The target is a UspA domain-containing protein from Olavius sp. associated proteobacterium Delta 1.

Target sequence: MFNRILVALKFGPASLHALKKALELARVSDADLHIFHAQDYTFQETDENDPEFVEIKKKTEIYYADEIEPLLGSLANVTFKSQPADPALHICKLAHMLPADLIVLGCHQLAEKISMGRLDYVGVTILEKAPCPVMLVPFNDR

Starting minibinder: MKLVDIIIEILKKKKKEFDKDRKEIIKVGEVVVIFFGEFLFFYLPGFILAVNLKNEEQIENFKENIKPFLESQ

All structures and shifts in binding described here come from computation, not measurement.

## Trial 1

K23E/F39L/L49T is predicted to weaken binding greatly, and the starting design remains the reference. In that design, binder Phe39 rests against target Met116, Leu127 and Glu128, Leu49 meets target Met135, and Lys23 is peripheral. The variant cannot be placed reliably, so lost hydrophobic surface is only a possible cause.

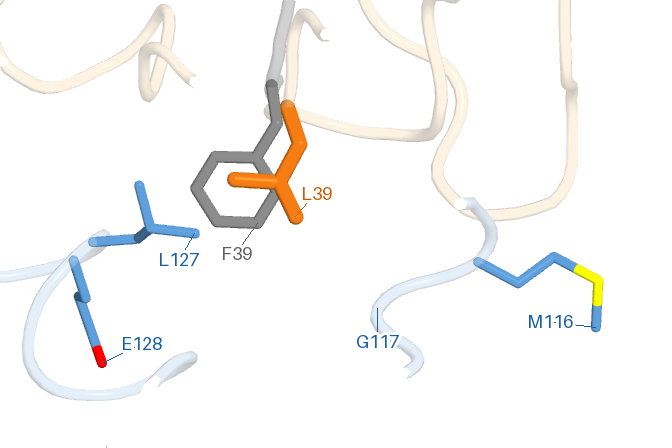
F39L near target Met116, Leu127 and Glu128, with the old side chain gray, the new one orange and target residues blue. Throughout, dashed lines are the polar contacts of just the one model drawn; a bond that most other predictions lack is treated as absent in the text.

## Trial 2

With F47R/F62H/N65G, the modelled interface deteriorates sharply, leaving no dependable binding geometry. In the reference, binder Phe47 covers target Met135, Phe62 grazes target Pro133, and Asn65 forms a backbone hydrogen bond with target Met1. Polar replacements may suit these greasy neighbours poorly, and glycine may loosen the binder's second helix.

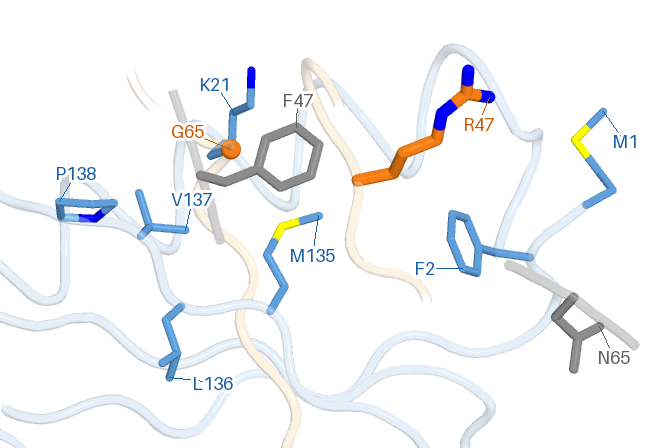
F47R and N65G, overlaid on the earlier pose, near target Met1, Phe2 and Met135.

## Trial 3

P68G is predicted to strengthen binding greatly and becomes the reference. Binder Pro68 has no lasting contact, and Gly68 only brushes target Met1. Binder Phe62 settles against target Pro133, while a few other contacts disappear. The contacts hardly explain the gain; removing proline, which lacks a backbone NH, may relieve strain in the second helix.

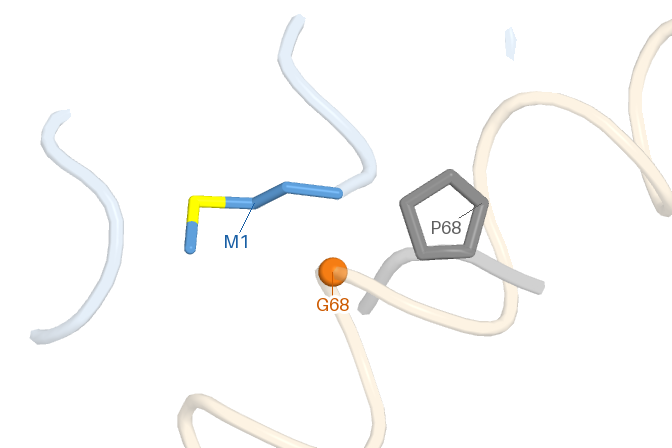
P68G beside target Met1.

## Trial 4

Y43K/V51W/G68F is predicted to weaken binding. Binder Tyr43 touches target Ile114 and hydrogen-bonds to its backbone; lysine does neither. Trp51 loses valine's light contact with target Pro133, and binder Asn55 loses two hydrogen bonds. Phe68 does reach target Met1, Leu25 and Val28, but this does not rescue the combination.

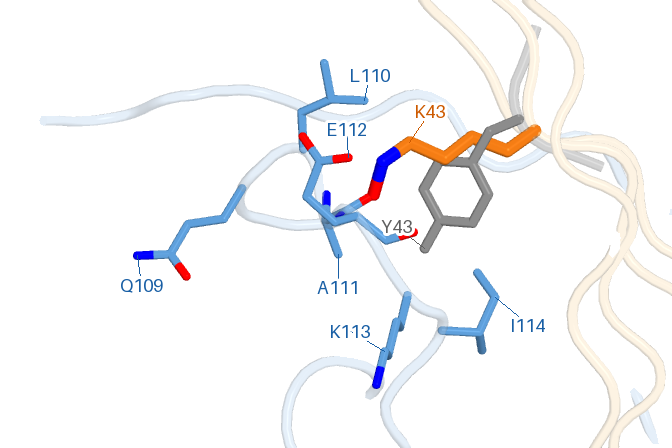
Y43K near target Glu112, Lys113 and Ile114.

## Trial 5

F36L/N55H/E57A leaves predicted binding about the same, and the reference stands. Binder Leu36 still meets target Met116, and Ala57 still meets Pro131. His55 keeps the hydrogen bond to the backbone of target Ala130 and trades the one to Glu128 for contact with Lys129. These positions appear to allow some variety.

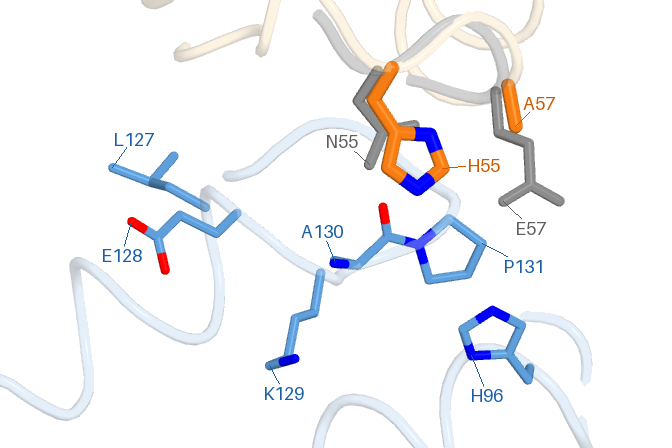
N55H and E57A near target Glu128, Lys129, Ala130 and Pro131.

## Trial 6

The modelled interface deteriorates markedly with F47H/E57Q/Q58H. Binder Gln58 hydrogen-bonds to the backbone of target Leu127 and Ala130; histidine bonds to Ala130 and Cys132 instead, perhaps because its rigid ring cannot follow glutamine's path. Gln57 drifts from target Pro131, and His47 sets a more polar ring against target Met135 and Val137.

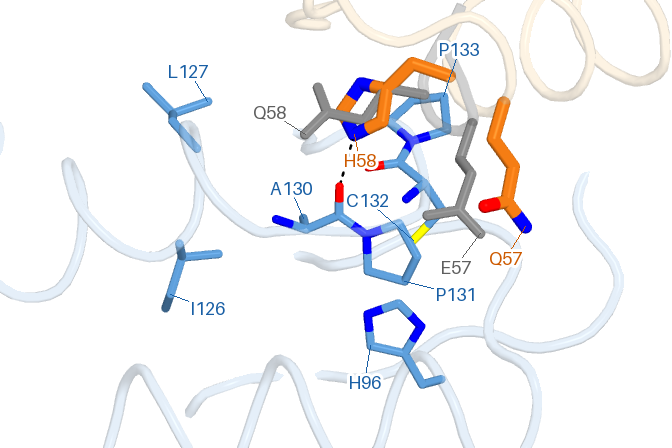
Q58H and E57Q near target Leu127, Ala130, Pro131 and Cys132.

## Trial 7

F47I makes no clear difference to predicted binding and is not kept. Binder Ile47 gives up phenylalanine's contact with target Lys21 but retains Met135. This suggests that hydrophobicity matters more here than an aromatic ring.

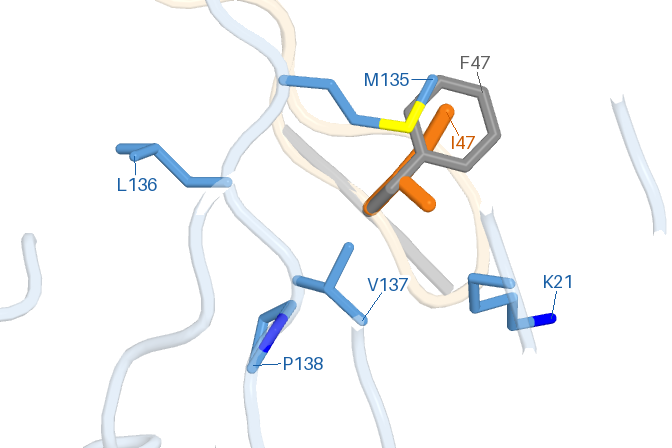
F47I near target Lys21 and Met135.

## Trial 8

With I34E, the modelled interface holds level, so the reference stays. Binder Ile34 only skims target Ile114, whereas glutamate lies against it and hydrogen-bonds to the backbone of target Met116. The new bond may merely repay the cost of stripping water from a carboxylate.

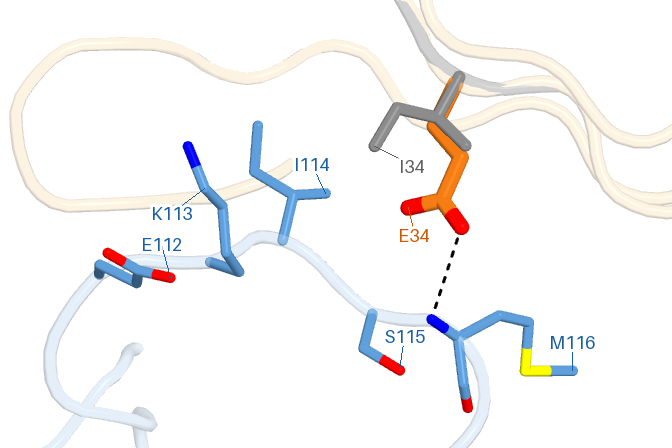
I34E near target Ile114, Ser115 and Met116.

## Trial 9

F41I/E57I/N61K is predicted to weaken binding substantially. Binder Phe41 spans target Leu127 and Leu136, while the smaller isoleucine reaches only Met116, plausibly leaving that hydrophobic patch underfilled. Ile57 stays on target Pro131. Lys61 gains a hydrogen bond to the backbone of target Ala100 but loses asparagine's contact with Pro133.

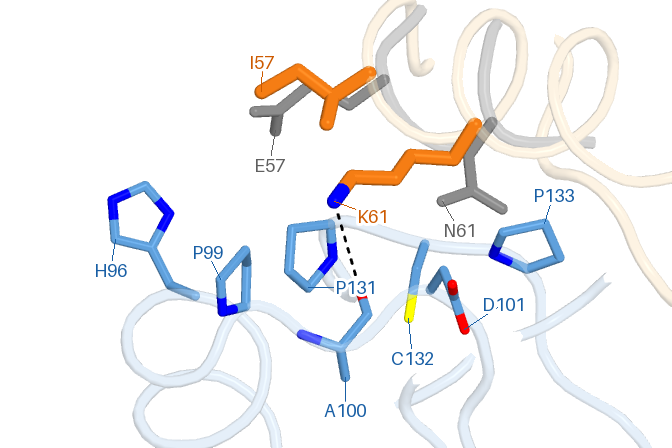
N61K and E57I near target Ala100, Asp101, Pro131 and Pro133.

## Trial 10

Under F39M/I48L/Q73L, the modelled interface deteriorates. Binder Met39 keeps target Leu127 but loses Met116, and binder Phe41 and Ala50 both leave Leu127, which may be the main cost. Leu48 preserves backbone pairing with target Leu136 and adds contact with Ile114. Leu73 loses glutamine's faint touch on target Leu25.

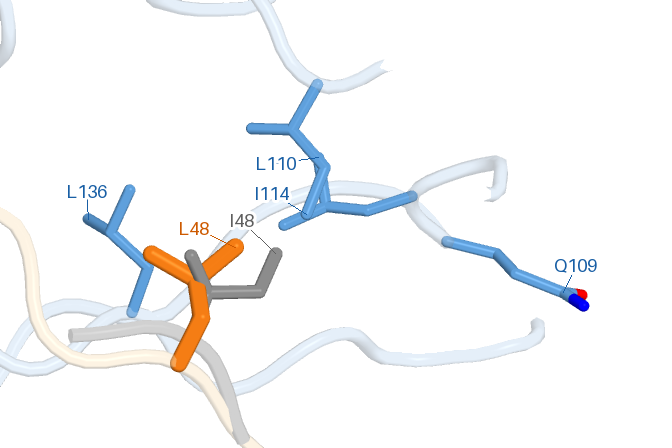
I48L near target Ile114 and Leu136.

## Trial 11

K15R/I34E/Y43H is predicted to strengthen binding, and all three changes enter the reference. Binder Glu34 now hydrogen-bonds to both the side chain and backbone of target Ser115. His43 gives up tyrosine's hold on target Ile114, and position 15 remains outside the interface. Since I34E alone is neutral, the gain seems to need its companions; the smaller histidine may let the target loop settle against the glutamate.

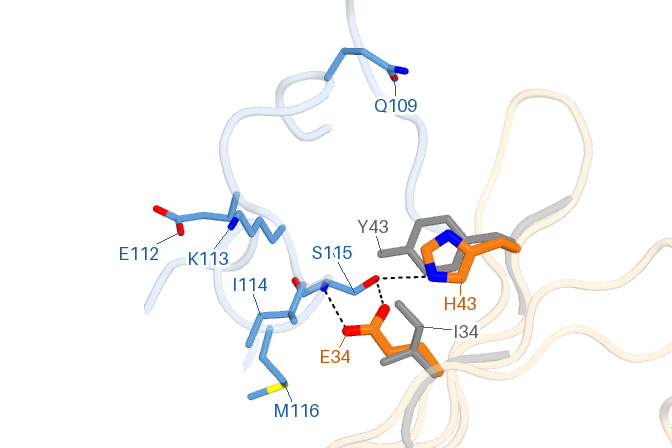
Y43H and I34E near target Ile114, Ser115 and Met116.

## Trial 12

The modelled interface deteriorates with F41A/H43N/N52Y. Binder Phe41 contacts target Ser115, Met116, Leu127 and Leu136, of which alanine retains only Met116. Tyr52 lies against target Leu127 and Glu128 but loses asparagine's hydrogen bonds to their backbone. Either loss could outweigh Asn43's new contact with target Ile114.

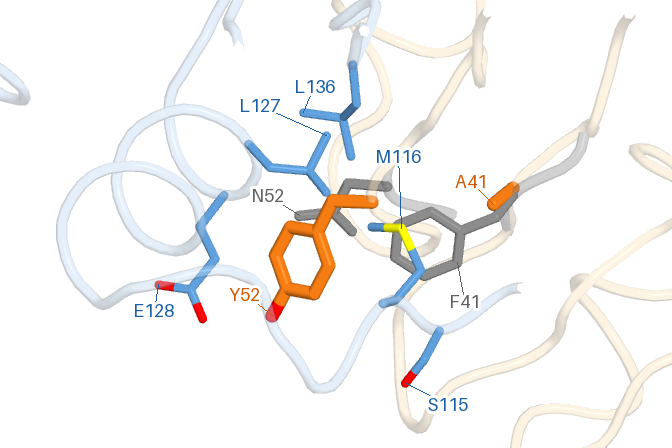
F41A and N52Y near target Met116, Leu127, Glu128 and Leu136.

## Trial 13

F39M/A50M/F69I is predicted to weaken binding. Binder Met50 keeps its backbone bond to target Val134 and extends to Leu119 and Leu136, but Phe41 loses Leu136, suggesting competition for space. Met39 loses target Glu128. Ile69 retains target Phe2 without reaching Leu25 and Met135 as phenylalanine does.

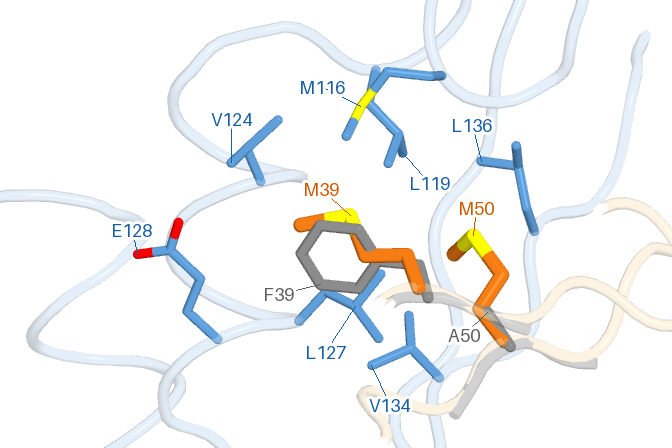
A50M and F39M near target Leu119, Leu127, Val134 and Leu136.

## Trial 14

L49T/E57R/F62V causes a steep deterioration of the modelled interface. Binder Thr49 loses leucine's contact with target Met135, Val62 falls short of target Pro133, and Arg57 only grazes target Pro131. Shortening two hydrophobic side chains probably leaves gaps along the target's strand.

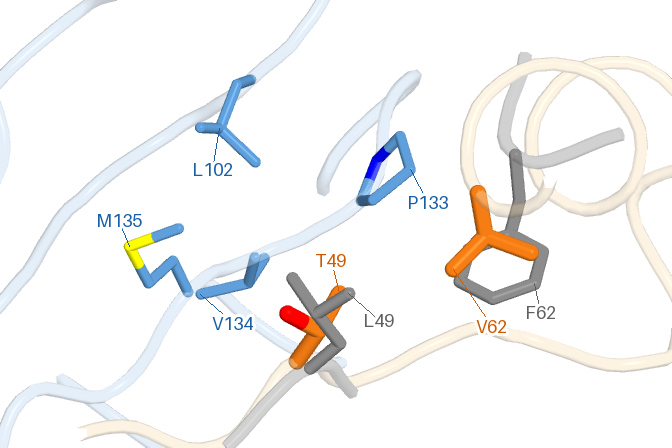
L49T and F62V near target Pro133, Val134 and Met135.

## Trial 15

Predicted binding is essentially unchanged by F41Y, which is set aside. Binder Tyr41 still covers target Leu127 and Leu136, exchanging Ser115 and Met116 for Leu119. The ring appears to do the same job with a hydroxyl attached.

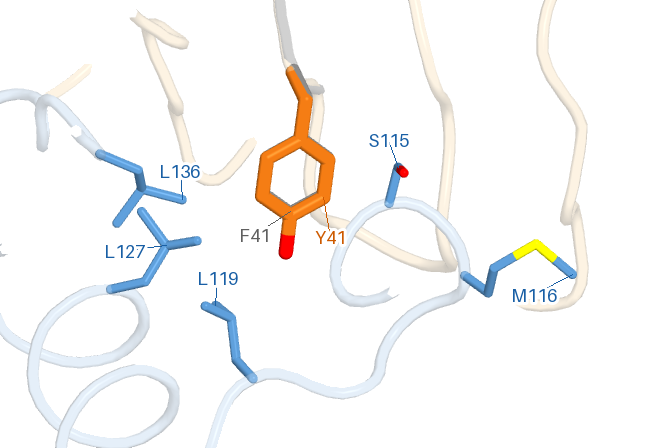
F41Y near target Met116, Leu119, Leu127 and Leu136.

## Trial 16

I48L/L49Q/A50S is predicted to weaken binding severely, and no trustworthy complex emerges. In the reference, binder Ile48 and Ala50 pair backbone to backbone with target Leu136 and Val134, while Leu49 covers Met135. Leu48 preserves that pairing in trial 10, so suspicion falls on the two polar side chains, which would be costly to bury here.

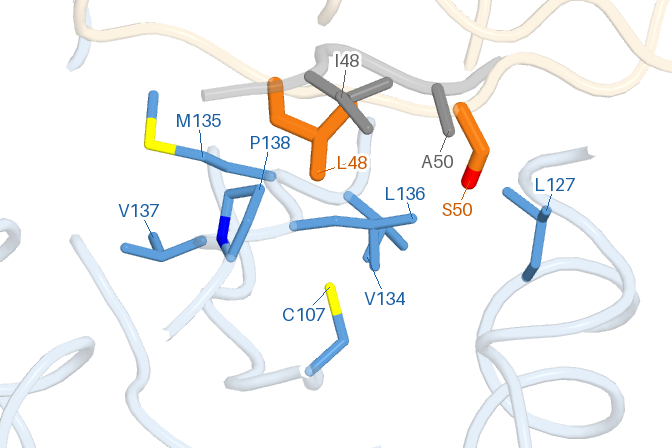
I48L and A50S, overlaid on the earlier pose, near target Leu127, Val134 and Leu136.

## Trial 17

With F41Y/N61V/E64K, the modelled interface improves, and this variant becomes the reference. Binder Tyr41 contacts target Met116, Leu119 and Leu136 and hydrogen-bonds to the backbone of Gly117, while binder Ile25 joins target Ile114 and Ser115. Val61 meets target Asp101, Cys132 and Pro133 as asparagine does, but with a nonpolar surface that may suit the latter two. Position 64 makes no stable contact before or after. F41Y alone is neutral, so no single change can be credited.

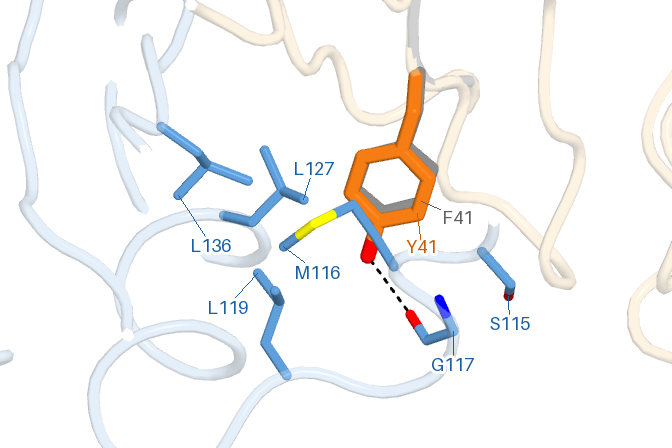
F41Y near target Met116, Gly117, Leu119 and Leu136.

## Trial 18

E30R/L49I/E57K is predicted to weaken binding. Binder Ile49 still meets target Met135, Lys57 still meets Pro131, and position 30 stays out of contact. Elsewhere, binder Ile25, Glu34 and Phe36 lose contacts with the target loop from Ser115 to Arg118. The contacts at the changed positions do not explain this.

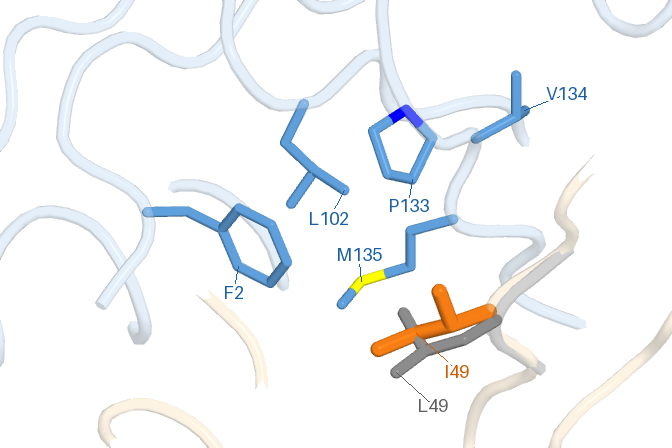
L49I near target Phe2, Pro133 and Met135.

## What the target wants

The best design is the trial 17 variant, K15R/I34E/F41Y/Y43H/N61V/E64K/P68G, which is predicted to bind far more strongly than the start.

Final sequence: MKLVDIIIEILKKKRKEFDKDRKEIIKVGEVVVEFFGEFLYFHLPGFILAVNLKNEEQIEVFKKNIKGFLESQ

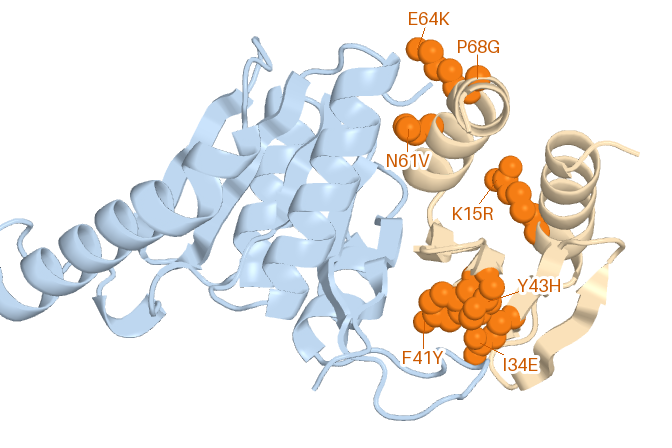
The final complex, with the target pale blue, the binder pale orange and side chains that differ from the start as orange spheres.

The predictions favor a binder strand that pairs, through positions 48 and 50, with target Leu136 and Val134. Hydrophobic side chains flank this pairing: phenylalanine or isoleucine at binder position 47 and leucine at 49 cover target Met135, with a small alanine at 50. Binder Phe39 and an aromatic ring at 41 fill the patch around target Leu119, Leu127 and Leu136. From the second helix, Val61 and Phe62 cover target Pro133, and Phe69 reaches target Phe2 and Leu25.

Polar side chains are favored where target loops expose their backbone. Binder Asn52, Asn55 and Gln58 engage the stretch from target Leu127 to Ala130, and Glu34, accompanied by His43, engages Ile114 to Gly117.

The clearest thing to avoid is proline at binder position 68. The predictions also disfavor polar residues at 47, 49 and 50, smaller side chains at 39, 41, 62 and 69, and rings at 52 and 58, although those lessons rest on combined changes and are less certain.